The target is the crossover junction endodeoxyribonuclease RusA from Bakolyvirus.

Target sequence: MLEFRSYTVPYPPSVNRIWRAVEGRVVLSKVGRDYYRKAEAHVLKPGRVPPAITGCCVVWVRLWMPDNRARDIDNPIKVLFDLLTRCKVWVDDSQVDELHVSRARDENGGRVDIIVQYN

Starting binder sequence: NHKVRKLAETAEDLVVQVRNLIREKRGRLTEEQYRKVKSSYDSLKKLYEEIKAAGLPPSDADSLRRIIFDLLDLKSFLRNV

Structure prediction before any mutation:
């Protein structure tokens, strides 16, 4: 029997804006820290935090585009997977066997639907 | 043909889940919202049933992915009603 966990989070900043180089090290930028704070609140709703998924997952990502600028659909994926790992939705993103990504546009763009399919 | 069979299993499960959500959320939908959601669901279910009746041809894998994404979109909308 298939189980689904669904999350809607803000569309993340470009991966190039999430990280910055400081004295030869790569650290989370202010933009990155602000993004994860907001997005984690959407994932970790108060009062109901289910246990981490430990088995193999299939992930479906619907990118509701924030604007009409050209964007690579793979750019947000690392940020979104790191988000789910930080929130303990799964143990590690190596659990993901399949990833399906599709972009779309509507009047409420600037968000991402992340659906984790598991047994 | 593992790919198309796995996609069909996912689509089958979502057809049931979205149907149940429409029934559960019916009272929270305006008549216009209900007509749009029901029309979209019925079209997606029909397309899925046609692929199933054709014996799950491997060439329909992309169509199944699109059906799944659209069913997930309906699910997301209904969850937020």
């Amino acid at each position: 029997m298939l189980e689904f966990r669904s999350y809607t989070v803000p569309y993340p900043p470009s991966v190039n804006r999430i990280w910055r180089a400081v004295e030869g090290r790569v650290v989370l930028s202010k933009v990155g820290r602000d993004y994860y704070r907001k997005a984690e609140a959407h994932v970790l709703k108060p009062g109901r935090v289910p246990p981490a998924i430990t088995g193999c997952c299939v992930v479906w990502v619907r990118l509701w585009m924030p604007d009409n600028r050209a964007r690579d659909i793979d750019n947000p994926i690392k940020v979104l997977f790191d988000l789910l790992t930080r929130c303990k939705v799964w143990v590690d993103d190596s659990q993901v066997d399949e990833l399906h990504v599709s972009r779309a546009r509507d009047e409420n763009g600037g968000r991402v639907d992340i659906i984790v399919q598991y047994n | 043909n593992h790919k198309v069979r796995k996609l069909a299993e996912t689509a089958e499960d979502l057809v049931v889940q979205v149907r149940n959500l429409i029934r559960e959320k019916r009272g929270r939908l305006t008549e216009e919202q209900y007509r749009k959601v029901k029309s979209s669901y019925d079209s997606l279910k029909k397309l899925y049933e046609e692929i199933k009746a054709a014996g799950l041809p491997p060439s329909d894998a992309d169509s199944l992915r699109r059906i799944i994404f659209d069913l997930l979109d309906l699910k997301s909308f209904l969850r937020n009603v």

Every structure and every effect on binding here is a computed prediction about the interface, not a measurement.

## Step 1: Q17F

Problem: Q17, on the binder's first helix, rests against target F4. Is predicted binding tighter or looser after Q17F?

Solution: Much looser, so the starting design remains the running best. The variant has no reliable placement on the target, which leaves no contacts to explain the drop.

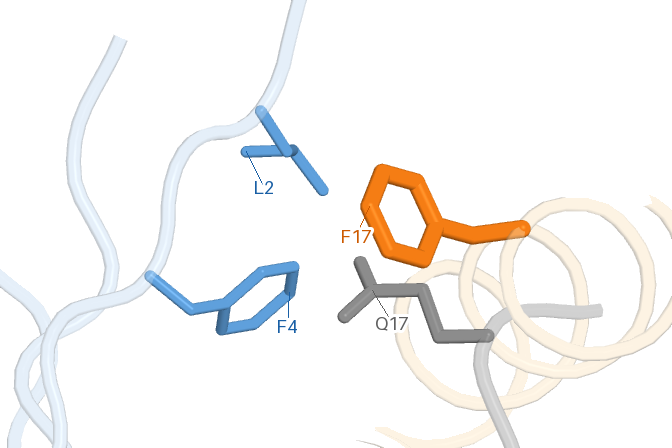
Q17F beside target L2 and F4, with the old side chain in gray, the new one in orange and target residues in blue. Throughout, dashed lines are the polar contacts of just the one model drawn; some don't hold up in repeat predictions, and the text doesn't count them.

## Step 2: R65Q

Problem: R65, on the binder's third helix, lies against target W60 and H100. Would you expect R65Q to bind better or worse than the running best?

Solution: Worse; predicted binding drops sharply, and R65 stays. No convincing complex emerges. Arginine's long chain and flat, charged tip suit aromatic rings, and the shorter, neutral glutamine probably cannot stand in for them.

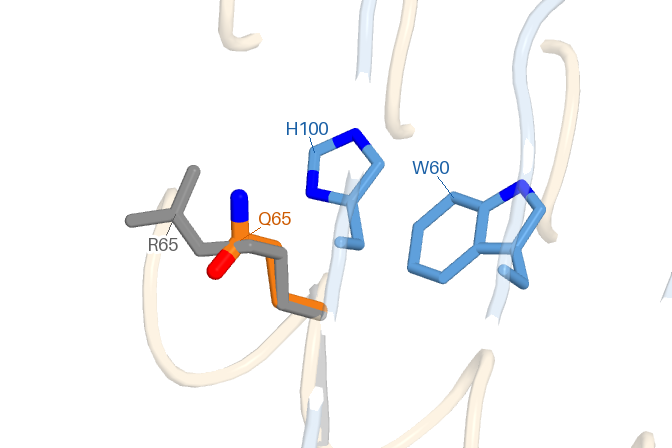
R65Q overlaid on the earlier pose, with target W60 and H100.

## Step 3: D73E

Problem: Binder D73, on the third helix, forms a salt bridge with target R62, touches W64 and sits near the target's like-charged D113. What is the expected outcome of D73E?

Solution: Binding is likely much impaired, and D73 stays. The variant cannot be placed with confidence. Since the charge is unchanged, the extra length may be what disturbs the fit.

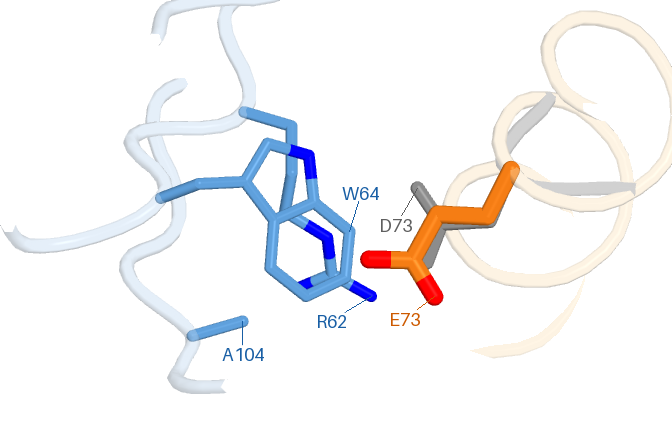
D73E overlaid on the earlier pose, with target R62, W64 and A104.

## Step 4: S76I

Problem: Binder S76, late in the third helix, only grazes target T8 and D113. Is the S76I version predicted to be a better binder than the running best?

Solution: Yes, by a wide margin, and it becomes the running best. I76 settles against target S6, D113 and I115. Elsewhere, binder Q17 gains a hydrogen bond to the backbone of target L2, and binder K75 meets target F4. The branched, nonpolar side chain probably covers a patch of the target's strands that the small, polar serine leaves open.

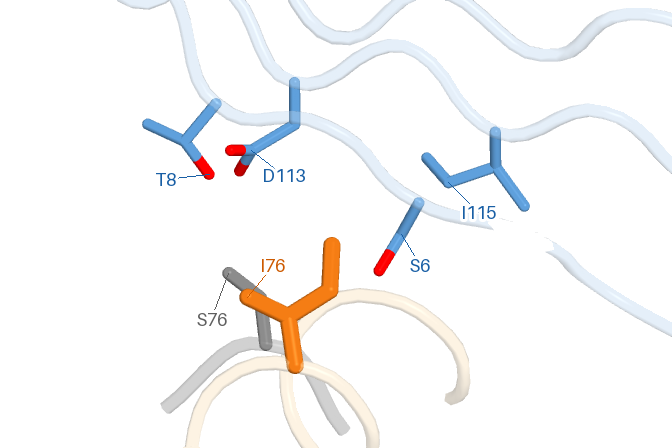
S76I with target S6, T8, D113 and I115.

## Step 5: F69L

Problem: Binder F69, midway along the third helix, spans two target strands, touching W60, V61, R62, H100, V101 and S102. Does F69L tighten or loosen predicted binding?

Solution: It loosens it greatly, so F69 stays. L69 reaches only target W60, while binder D73 loses target W64 and binder I76 loses target S6. Leucine is hydrophobic too, but seems too small to replace the broad ring.

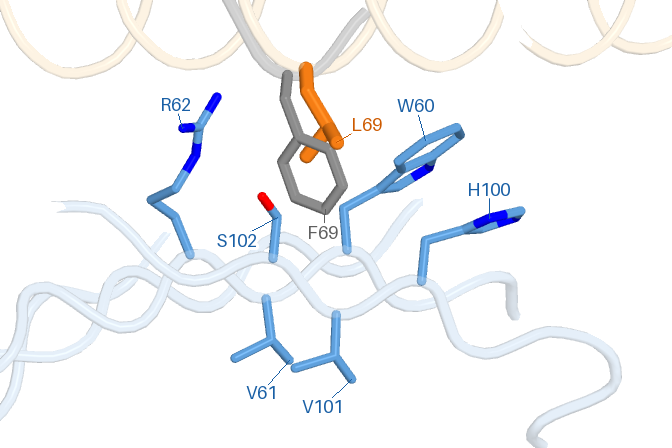
F69L among target W60 to R62 and H100 to S102.

## Step 6: Q17F

Problem: With I76 in place, binder Q17 both touches target F4 and hydrogen-bonds to the backbone of target L2. Should Q17F bind better or worse in this setting?

Solution: Far worse in the prediction, and the running best stands. Again the placement is uncertain. Phenylalanine cannot make that hydrogen bond, but this is at most a partial explanation, because it also fares badly in step 1, where there is no such bond to lose.

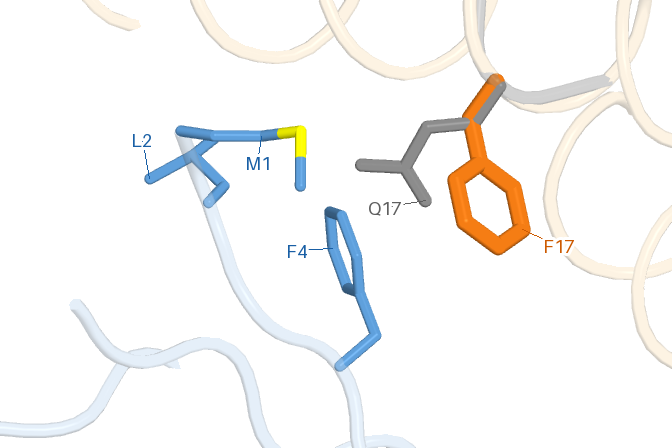
Q17F overlaid on the earlier pose, with target M1, L2 and F4.

## Step 7: F69P

Problem: F69P replaces the binder ring that lies across the target strands bearing W60 and H100. What binding outcome do you expect?

Solution: Likely severely impaired, so the replacement is dropped. No dependable pose is found. Proline removes the aromatic surface and lacks the backbone NH that a helix uses for hydrogen bonding, so both packing and helix may suffer.

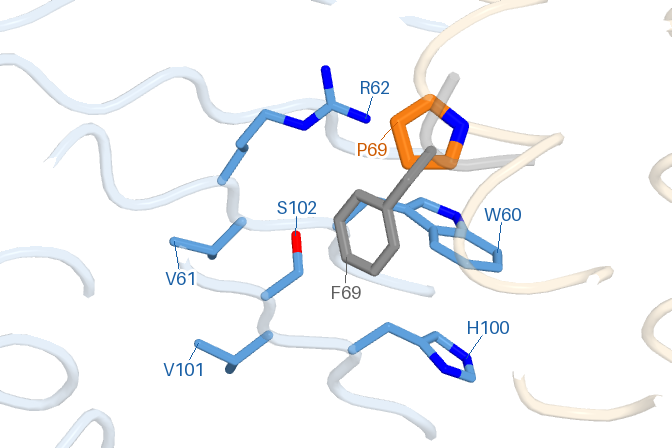
F69P among target W60 to R62 and H100 to S102.

## Step 8: T10Q

Problem: Binder T10, on the first helix, touches target L2 and hydrogen-bonds to target Q117. Does T10Q make a better predicted binder?

Solution: No, a much poorer one, and T10 stays. The binder shifts, bringing Q10 against target W60. Its F69 and I76 gain contacts, but its D13 leaves target L2 and its L14 leaves target F4. The longer side chain may unseat the first helix.

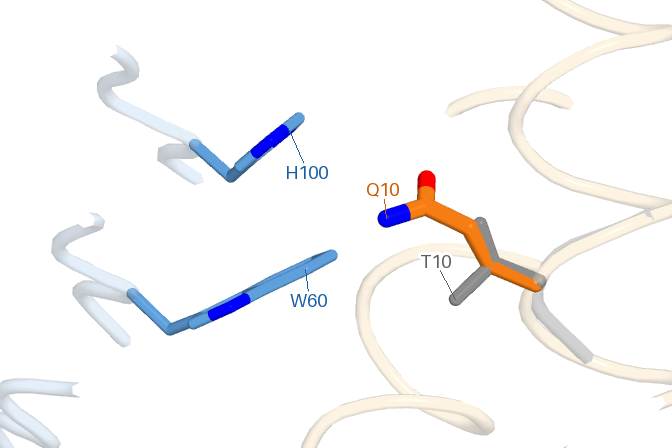
T10Q with target W60 and H100, the old binder overlaid on the new pose.

## Step 9: Q17A

Problem: Binder Q17 contacts target F4 and the backbone of target L2. Is modelled binding tighter or looser after Q17A?

Solution: Much looser, so Q17 stays. A17 makes no lasting contact, and binder T10 and D13 both lose hold of target L2. A methyl group is probably too short to support this edge of the interface.

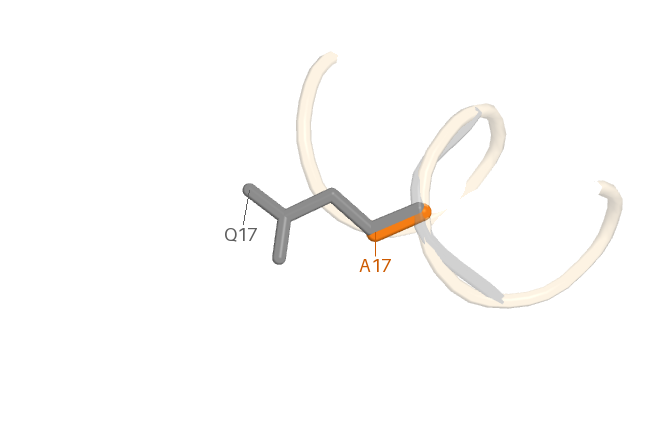
Q17A, the old binder overlaid on the new pose, with no target residue near enough to draw.

## Step 10: R65L

Problem: R65L puts a nonpolar side chain where the binder's arginine meets target W60 and H100. Would this variant bind better or worse?

Solution: Worse; predicted binding falls steeply, and R65 stays. As with glutamine, no trustworthy complex appears. With a polar and a nonpolar substitute both failing, arginine's reach or charge looks important.

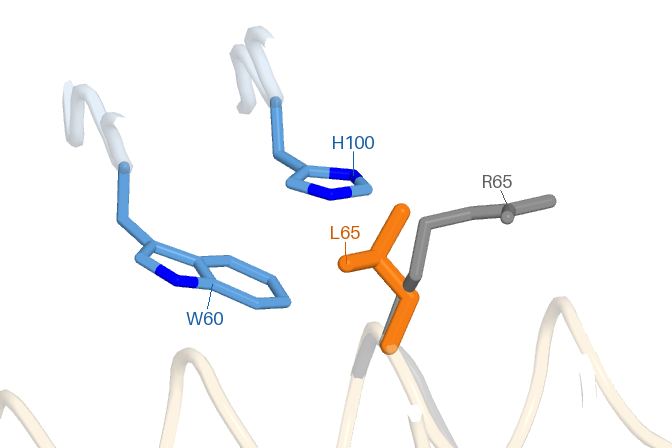
R65L overlaid on the earlier pose, with target W60 and H100.

## Step 11: Q17W

Problem: Binder Q17 still leans on target F4 and bonds to the backbone of target L2. What is the expected outcome of Q17W?

Solution: Likely impaired, though less severely than with phenylalanine or alanine, and the running best stands. W17 keeps the contact with target F4, but binder K75 loses it. Target L2 also loses its packing with binder T10 and its hydrogen bond with binder D13. The ring may preserve local packing at its neighbors' expense. Size alone cannot explain why it fares better than phenylalanine.

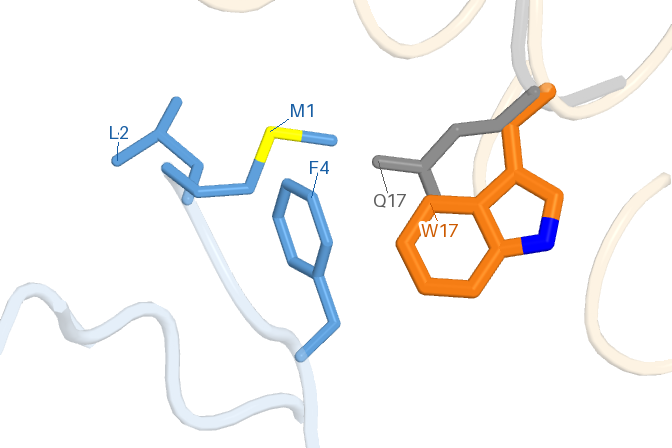
Q17W with target M1, L2 and F4.

## Step 12: D70Q

Problem: Binder D70, on the third helix, forms a salt bridge with target R62. Is the D70Q version a better binder in the prediction?

Solution: No, they are on par, and D70 is retained. Q70 only brushes target R62. This salt bridge appears dispensable, perhaps because binder D73 pairs with the same arginine.

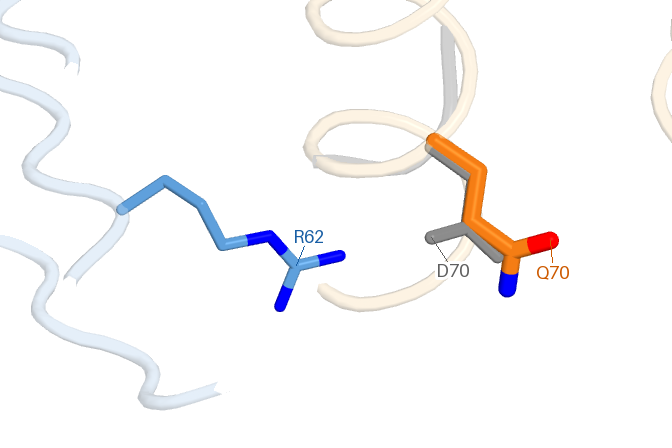
D70Q with target R62.

## Step 13: D13V

Problem: Binder D13, on the first helix, touches target L2 and hydrogen-bonds to its backbone. Tighter or looser predicted binding after D13V?

Solution: Tighter, and D13V joins S76I in the running best. V13 lies against target L2, and binder T10 moves its packing from target L2 to F4. Neither binder position 13 nor Q17 now bonds to the L2 backbone, and binder L72 loses target F4. Matching a nonpolar side chain to the target's leucine, with no charge to strip of water, plausibly outweighs those losses.

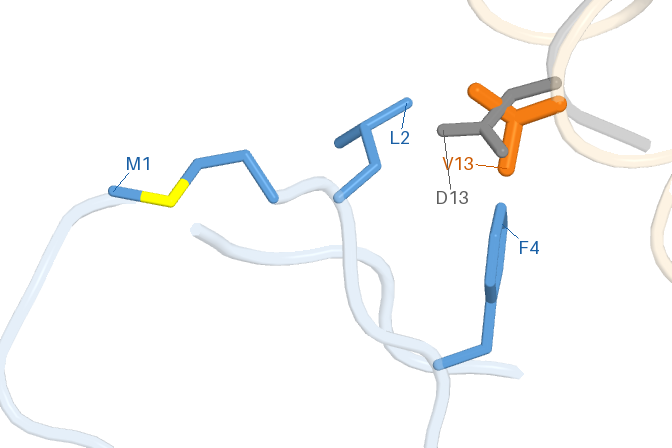
D13V with target M1, L2 and F4.

## Step 14: F69L

Problem: With V13 in place, binder F69 still covers target W60 to R62 and H100 to S102. Should F69L now bind better or worse than the running best?

Solution: Worse; predicted binding drops, though less steeply than in step 5, and F69 stays. L69 again touches only target W60. The improved first helix may cushion the loss of the ring without making up for it.

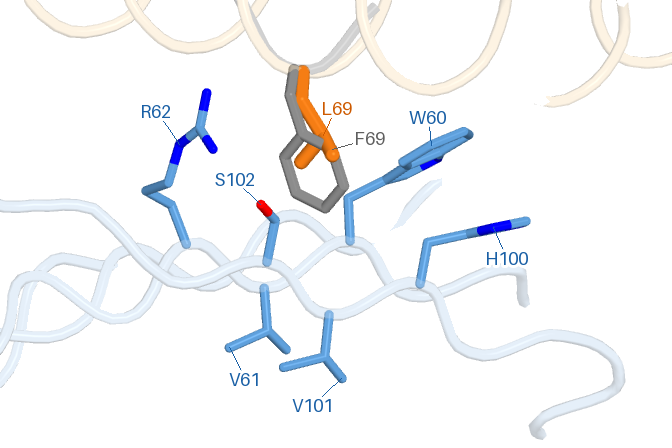
F69L with target W60 to R62 and H100 to S102.

## Step 15: D73W

Problem: Binder D73 pairs with target R62 and touches target W64, with the negative charge of target D113 close by. What outcome do you expect from D73W?

Solution: Binding is likely much impaired, so D73 stays. The pose shifts and W73 lands on target S6, D113 and I115, with the salt bridge gone. Binder R66 gains contacts with target S102 and R103 but approaches the like-charged R62. Binder L7 loses target W60, and binder T10 loses target F4 and Q117. Taken with D73E, this suggests that the position needs a short acidic side chain.

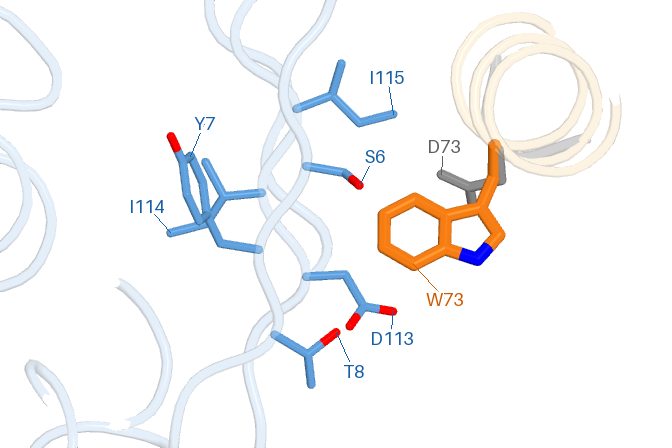
D73W with target S6 to T8 and D113 to I115, the old binder overlaid on the new pose.

## Step 16: F69W

Problem: F69W enlarges the binder ring that sits on target W60 to R62 and H100 to S102. Is this version predicted to be the better binder?

Solution: No, it is far poorer, and F69 stays. W69 touches the same residues, and binder L72 gains target F4. However, binder L7 loses target W60, binder D70 loses its salt bridge, and binder D73 loses target W64. The larger ring may prop the surrounding surfaces apart.

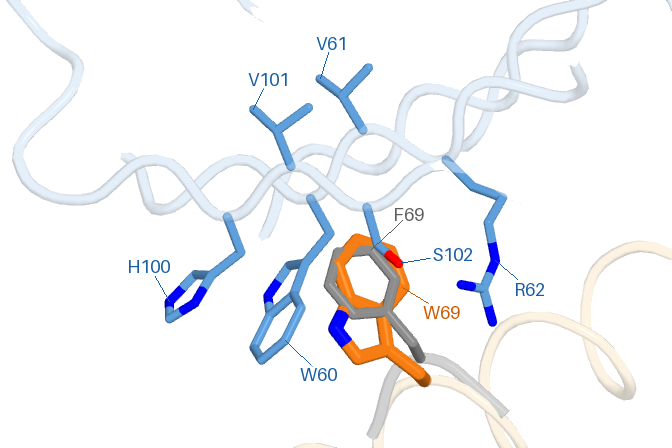
F69W among target W60 to R62 and H100 to S102.

## Step 17: Q17I

Problem: In the running best, binder Q17 touches target F4 without a hydrogen bond to target L2. Is computed binding tighter or looser after Q17I?

Solution: Neither, really, so Q17 is retained. I17 also rests on target F4. With no hydrogen bond at stake, a medium-sized aliphatic side chain apparently does the same job.

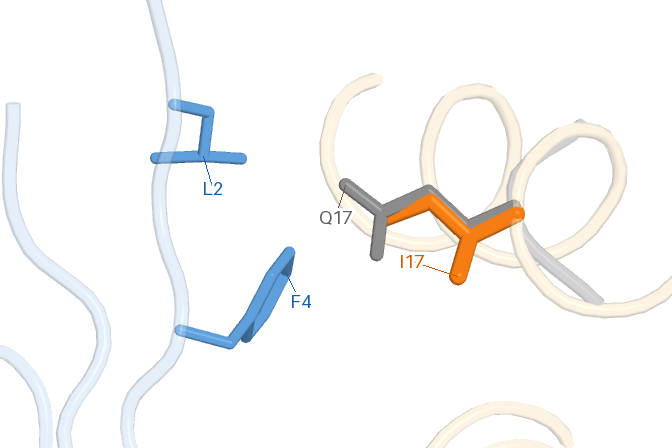
Q17I with target L2 and F4.

## Step 18: K75A

Problem: Binder K75, on the third helix, now only skims target F4. Would K75A bind better or worse than the running best?

Solution: Much worse, by prediction, and K75 stays. A75 has no stable contact. Binder F69 gains target I115 and binder L72 gains target F4, but binder T10 and Q17 both lose F4, and T10 loses its hydrogen bond to target Q117. Lysine's slight direct contact does not explain so large a drop; it may help hold the first helix in position.

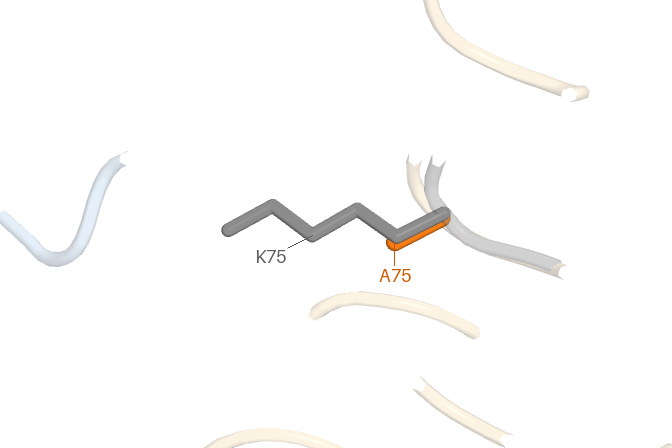
K75A, the old binder overlaid on the new pose, with no target residue near enough to draw.

## What the predictions favor

The best design overall carries D13V/S76I and is predicted to bind far better than the start.

Final binder sequence: NHKVRKLAETAEVLVVQVRNLIREKRGRLTEEQYRKVKSSYDSLKKLYEEIKAAGLPPSDADSLRRIIFDLLDLKIFLRNV

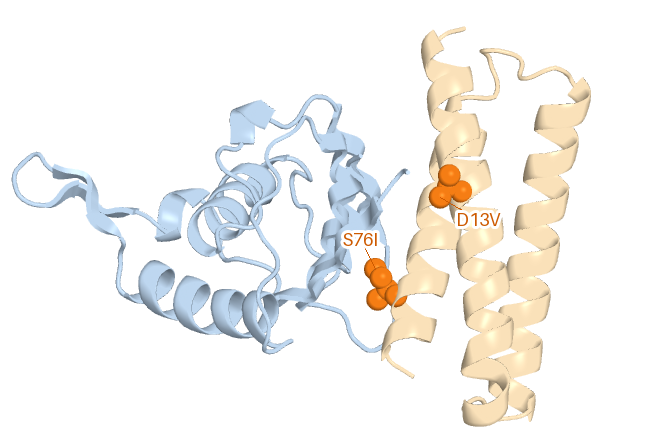
The final complex, with the target in pale blue, the binder in pale orange and the changed side chains, V13 and I76, as orange spheres.

The predictions favor a binder that lays its first and third helices across the target's strands. On the third helix, they favor phenylalanine at 69 spanning two strands, arginine at 65 against target W60 and H100, and aspartate at 73 paired with target R62. A branched nonpolar residue at 76, against target S6, D113 and I115, brings the largest gain. Binder I68 and L72 add packing on target W60, though neither is varied here. Lysine at 75 is worth keeping despite its slight contact, whereas the charge at 70 seems optional.

On the first helix, they favor threonine at 10, bonded to target Q117, a small nonpolar residue such as valine at 13 against target L2, and glutamine or isoleucine at 17 against target F4. Binder K6, L7 and L14, also not varied, meet target E98, W60 and F4 respectively.

In the binder, the predictions argue against leucine, proline or tryptophan at 69, shorter neutral residues at 65, longer side chains at 10 or 73, phenylalanine or tryptophan at 17, and alanine at 17 or 75.